Target, the molybdopterin synthase sulfur carrier subunit from Actinomycetes: MRITLVIPQMLRSTADGAGRLRLSLEDRATLRQLLDELAISHPALERRLRDETRTLRRYVNFYVDGTECRALDGAATTLSDGAEVRIVPSVAGG

Starting design, an 84-residue minibinder: SNRVRRMQKKAAEYVKTGKKIIEKFRKAGRLREVEEPANYLAGASKGFKEAVKKGRKRDAATYLIDIRDATKMLQKKLKEWKAQ

Folding the sequences together gives this model.
């Protein structure tokens, strides 16, 4: 399963300047599993997305195909093949 | 600890610098041009304070990097504006 991760301008240095990463995941993978893969391939990026307890940071939003993940199942949100996950820094926790 | 105090001092300096730049853009009606780094600075500043309060030094150090990066982007935007 192929997922496109869209990286905000502020975090691109953690991905060698890339604005997008293509990730290969297991079928029916969740947002959490995407982030677990990032912890291996791009640990500096993952550290900016989850806290010390591996919980999504309060001031970072994740949009799965345009829907913010907290309106879905949060980190447990299942991804579809070809999904776009967009990382957006936020001032509102939540 | 001395490390946490140094991080707090650096964070305060970066936040002060970043906020001055944001205010310049706001007064000129150009706030949208710095929206992303401004939001990033605000969120990272809140995250830094929470991490320090909870004794989460690794998270605090990461938020300090986020604060620095946001202010550097704001400085870049200001330099670009002054070059017009």
């Amino acid at each position: 399963m192929r997922i496109t991760l869209v990286i905000p301008q502020m975090l691109r240095s953690t991905a060698d300047g890339a604005g997008r990463l293509r990730l290969s995941l297991e079928d029916r993978a969740t947002l959490r599993q995407l982030l677990d893969e990032l912890a291996i391939s791009h640990p500096a990026l993952e550290r900016r997305l989850r806290d010390e307890t591996r919980t999504l940071r309060r001031y970072v939003n994740f949009y799965v195909d345009g829907t913010e993940c907290r309106a879905l199942d949060g980190a447990a949100t299942t991804l579809s093949d070809g999904a776009e996950v967009r990382i957006v820094p936020s001032v509102a926790g939540g | 600890s001395n490390r946490v105090r140094r991080m707090q001092k650096k964070a305060a300096e970066y936040v002060k610098t970043g906020k001055k730049i944001i205010e310049k853009f706001r007064k000129a009606g150009r706030l949208r041009e710095v929206e992303e780094p401004a939001n990033y600075l605000a969120g990272a500043s809140k995250g830094f304070k929470e991490a320090v309060k909870k004794g989460r030094k690794r998270d605090a150090a990461t938020y300090l990097i986020d604060i620095r990066d946001a202010t550097k982007m704001l400085q870049k935007k200001l330099k670009e504006w002054k070059a017009q």

The binder's second and third helices face a site that combines the target's nonpolar M10, L11, P89 and V91 with its aromatic Y59 and its charged R48, D51, E52, R57 and R58. All structures here are computed, and every change in binding is a prediction rather than a measurement.

Each candidate is made from and compared with the template, the best design so far. Residues belong to the binder unless marked as the target's.

What happens with E36F, R58M and D66Q? Prediction: they are expected to reduce affinity sharply. In the template, E36 hydrogen-bonds to the backbone of target Q9 and M10, R58 rests against target E52, and D66 forms a salt bridge with target R48. The candidate has no reliable pose, so the responsible mutation is unclear.

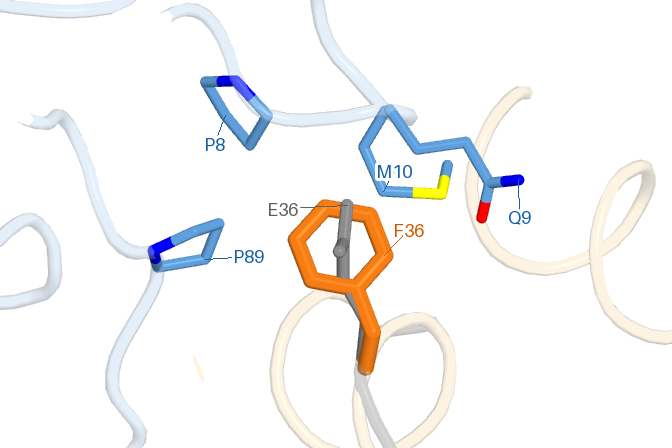
E36F, overlaid on the template's pose near target Q9, M10 and P89, with the old side chain gray, the new one orange and target residues blue. Dashes in these pictures mark polar contacts in a single prediction; the text goes by what most predictions agree on, which may be fewer bonds.

How do Y63W and A70Q fare? Prediction: the pair is far inferior by the score. Y63 hydrogen-bonds to target R57, while A70 only grazes target M10. Both replacements are larger and might crowd the interface, but the modelled complex is too uncertain to tell.

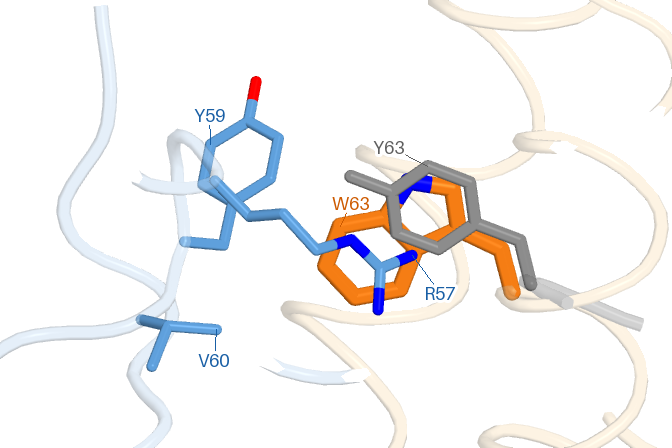
Y63W with target R57, Y59 and V60.

What about E36A alone? Prediction: a large drop in affinity is expected, and no dependable pose emerges. Alanine cannot make the glutamate's hydrogen bonds to the target backbone, which suggests that they help anchor this particular template.

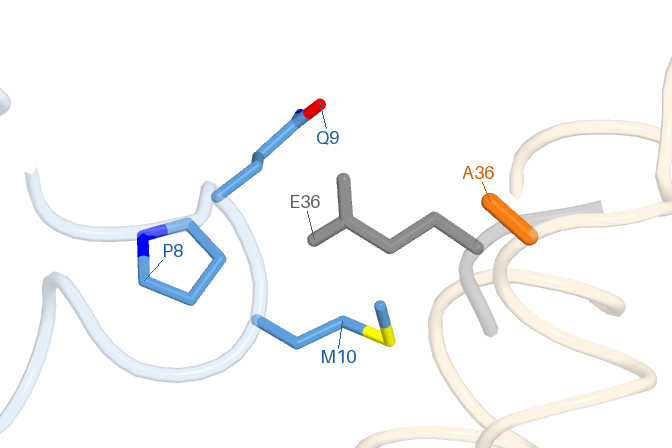
E36A with target P8, Q9 and M10.

What do Y40R, D59E and I65K do? Prediction: this candidate scores far worse, and its placement is uncertain. Y40 lies against target M10, L11 and P89, D59 pairs with target R57, and I65 skims target R48. Adding positive charges beside a nonpolar patch and an arginine is plausibly costly.

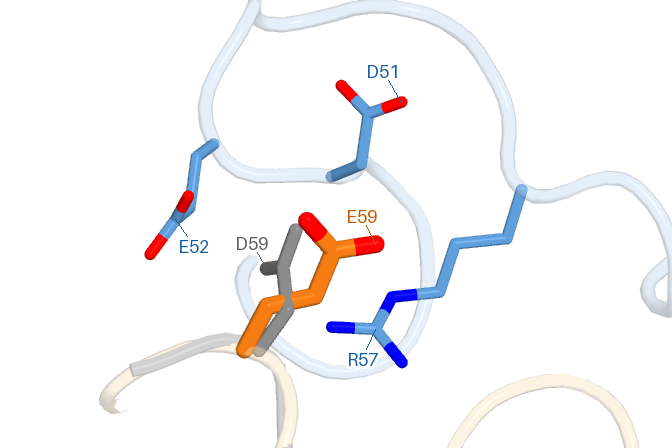
D59E, overlaid on the template's pose, with target D51, E52 and R57.

How does T62I compare? Prediction: it is expected to enhance affinity, and it becomes the template. Both residues pack against target R48. Isoleucine exchanges a hydroxyl for more hydrocarbon, which probably suits the nonpolar stem of that arginine.

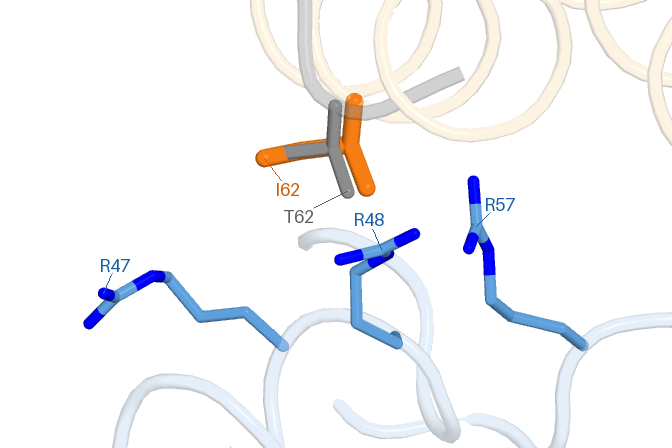
T62I with target R47, R48 and R57.

What comes of E50D, Y63Q and A70V? Prediction: the trio is inferior by the score. The shorter D50 loses the salt bridge to target R58 and the hydrogen bond to target Y59. Q63 hardly reaches target R57, where the tyrosine packs, and V70 still only brushes target M10. Lost reach at 50 and 63 may both contribute.

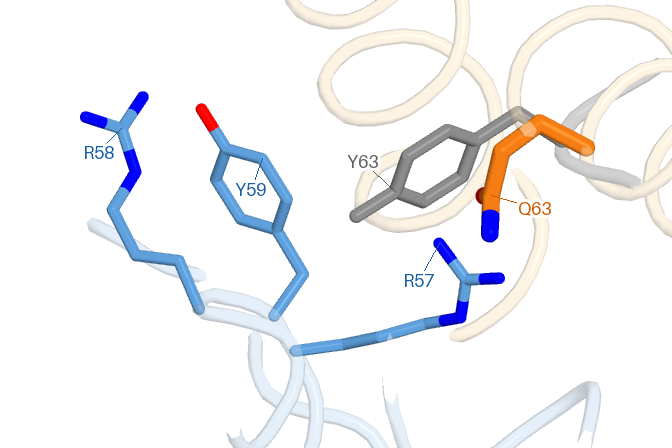
Y63Q with target R57, R58 and Y59.

And Y40F, G47E and I65L? Prediction: together they are superior by the score, and all three enter the template. F40 gives up the tyrosine's hydrogen bond to target R48 but keeps its packing and adds target Y59. Where glycine offers almost nothing, E47 packs against target R58 and Y59 and forms a salt bridge with that arginine. L65 remains peripheral.

The credit cannot be divided here. Notably, E36 loses its backbone hydrogen bonds, so this interface seems able to do without them.

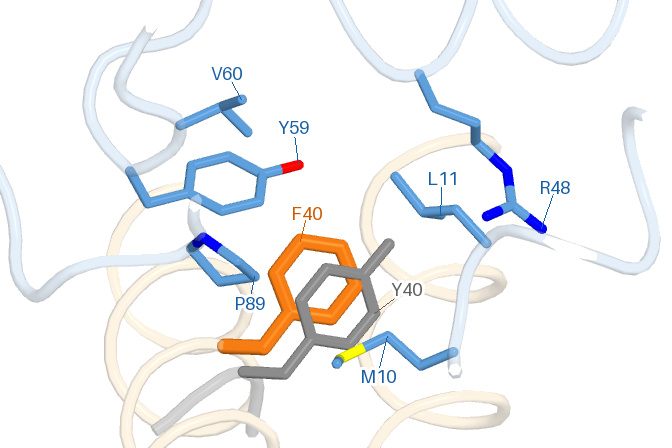
Y40F with target M10, L11, R48, Y59, V60 and P89.

What is the effect of D69E? Prediction: affinity is expected to fall steeply. D69 forms a salt bridge with target R48, whereas E69 makes only glancing contact with it and target M10. The charge is unchanged, so the extra methylene probably puts the carboxylate in the wrong place.

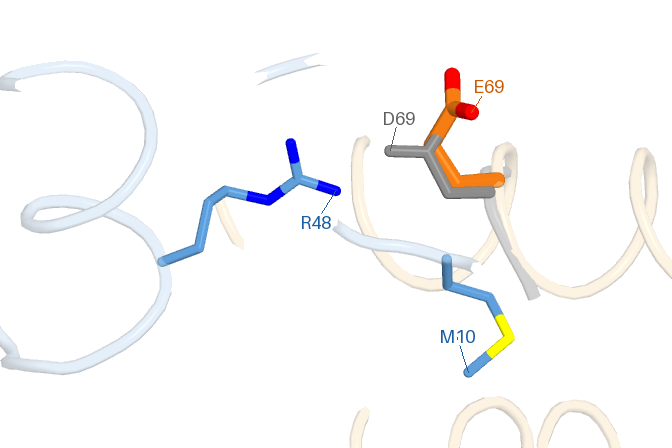
D69E with target M10 and R48.

What if D69E comes with E36M and D59N? Prediction: the combination is far inferior by the score. M36 adds packing on target M10. Neutral N59 avoids repulsion from target D51 and E52 but forfeits the salt bridge to target R57. E69 again loses its bridge to target R48, and that mutation could explain the result by itself.

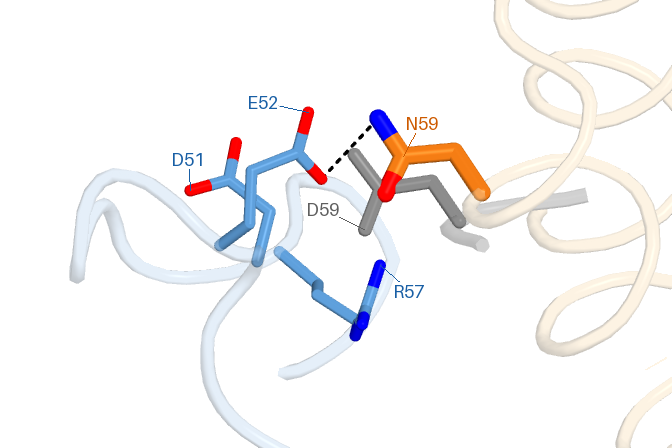
D59N with target D51, E52 and R57.

Where do G43H and R68Y lead? Prediction: they are expected to reduce affinity greatly. Unlike glycine, H43 packs against target Y59, S90 and V91, but N39 loses target S90 and A44 loses target Y59. Position 68 makes no lasting target contact either way. The histidine may be displacing its neighbors, though it is not tested alone.

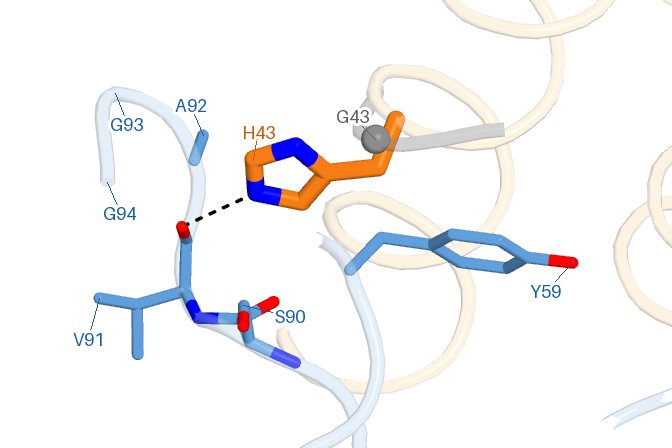
G43H with target Y59, S90, V91 and A92.

Does K77R make a difference? Prediction: affinity is expected to stay about the same, and the template keeps its lysine. Arginine turns a faint contact with target Q9 into a hydrogen bond, perhaps too exposed to water to count for much.

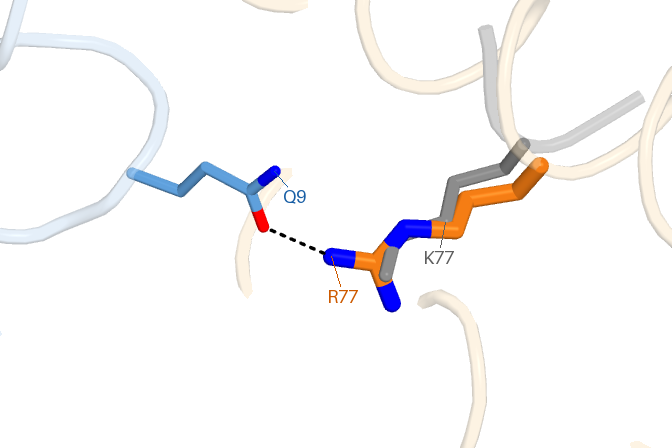
K77R with target Q9.

How does E47D do? Prediction: it is inferior by the score. Aspartate retains the salt bridge to target R58 and the contact with target Y59, but no longer packs along the arginine. Glutamate's length therefore appears to contribute beyond its charge.

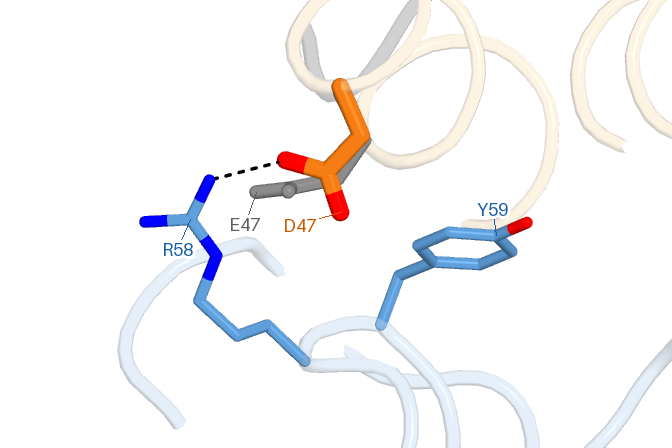
E47D with target R58 and Y59.

What follows from N39V, G43I and K46Q? Prediction: a large reduction in affinity is expected. V39 keeps target V91 but loses target S90, and Q46 removes a positive charge near target R58. I43 packs on target Y59 and V91, while F40 loses target L11 and A44 loses target Y59. As with histidine, bulk at 43 may disturb the surrounding fit.

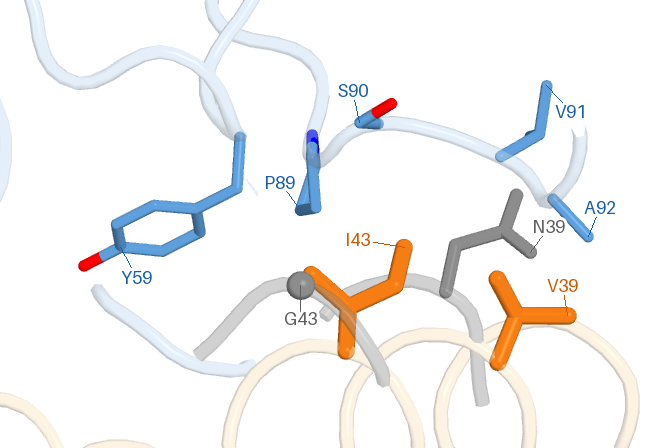
N39V and G43I with target Y59, P89, S90 and V91.

What about G43R, A44F and I62W? Prediction: this set scores far below the template, with no trustworthy pose. G43 and A44 sit by target Y59, and I62 fits against target R47, R48 and R57. Three much larger side chains may simply overfill the space.

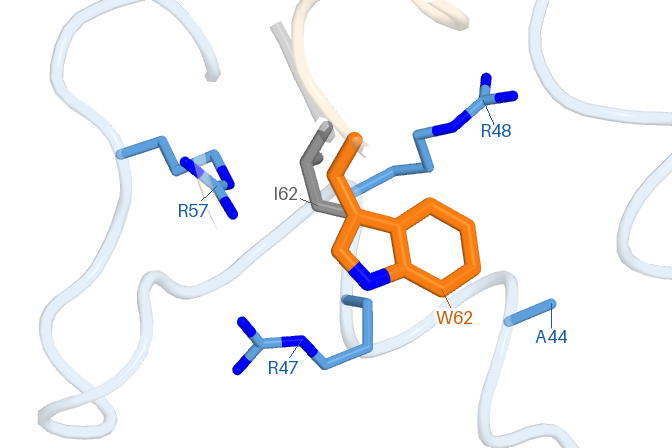
I62W with target R47, R48 and R57.

How do F40I, L65V and D66E turn out? Prediction: they are expected to reduce affinity substantially, and the binding arrangement becomes uncertain. They remove the ring covering the target's nonpolar patch, trim a marginal contact with target R48, and lengthen the aspartate that engages target R48 and Y59. The changes at 40 and 66 are the likelier causes.

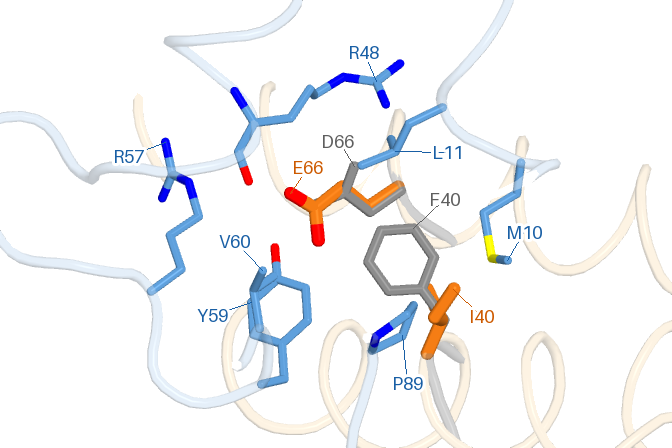
F40I and D66E, overlaid on the template's pose, with target M10, L11, R48, Y59 and P89.

What does R58L do? Prediction: the score is essentially unchanged, so the mutation is not kept. Leucine packs against target E52, which the arginine scarcely touches, but that contact seems to matter little.

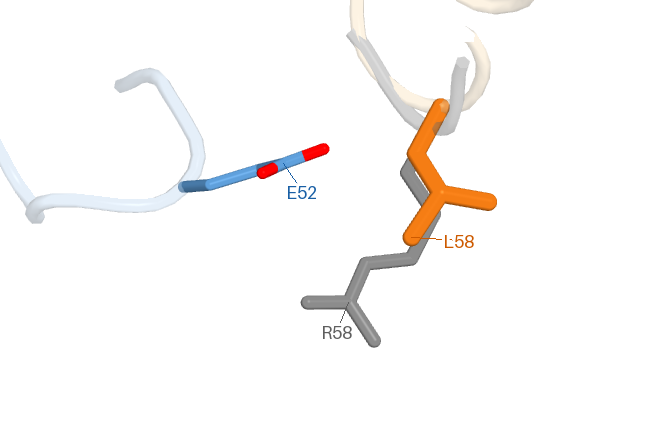
R58L with target E52.

What results from E36S and F40W? Prediction: the pair is expected to enhance affinity and is carried forward. S36 largely withdraws from target P89, where the glutamate packs. W40 retains all of the phenylalanine's partners and also reaches target P8, V60 and I87. The larger ring probably fills this nonpolar patch better, although neither mutation is isolated.

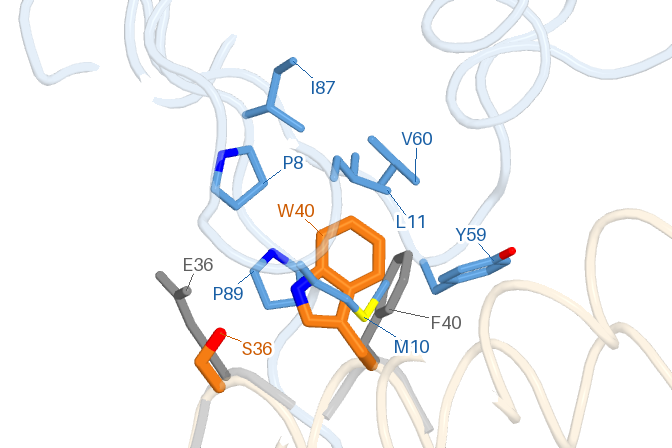
F40W and E36S with target P8, M10, L11, Y59, V60, I87 and P89.

That candidate is the best overall. It differs from the start by E36S, Y40W, G47E, T62I and I65L, is far superior by the score, and has a confidently modelled interface.

Final design: SNRVRRMQKKAAEYVKTGKKIIEKFRKAGRLREVESPANWLAGASKEFKEAVKKGRKRDAAIYLLDIRDATKMLQKKLKEWKAQ

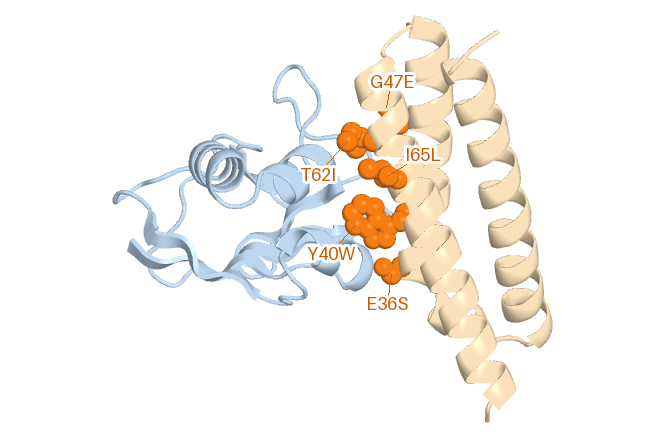
The final complex, with the target pale blue, the binder pale orange and side chains that differ from the start as orange spheres.

For this target, the predictions favor a large aromatic at 40, covering the patch around target M10, L11, Y59 and P89, and a branched hydrophobe at 62 against the target's arginine stems. They favor acids of the proper length: glutamate at 47 for target R58, and aspartate at 69 for target R48. D59, Y63 and D66 also engage the target's arginines, and N39 contacts target P89 through A92, though the case for keeping these four rests on combined mutations.

The predictions argue against lengthening D69, shortening E47 and, less conclusively, adding bulk at 43. Position 36 depends on context: alanine is costly at the start, yet serine is tolerated alongside W40. The added contacts at 58 and 77 bring no clear predicted gain.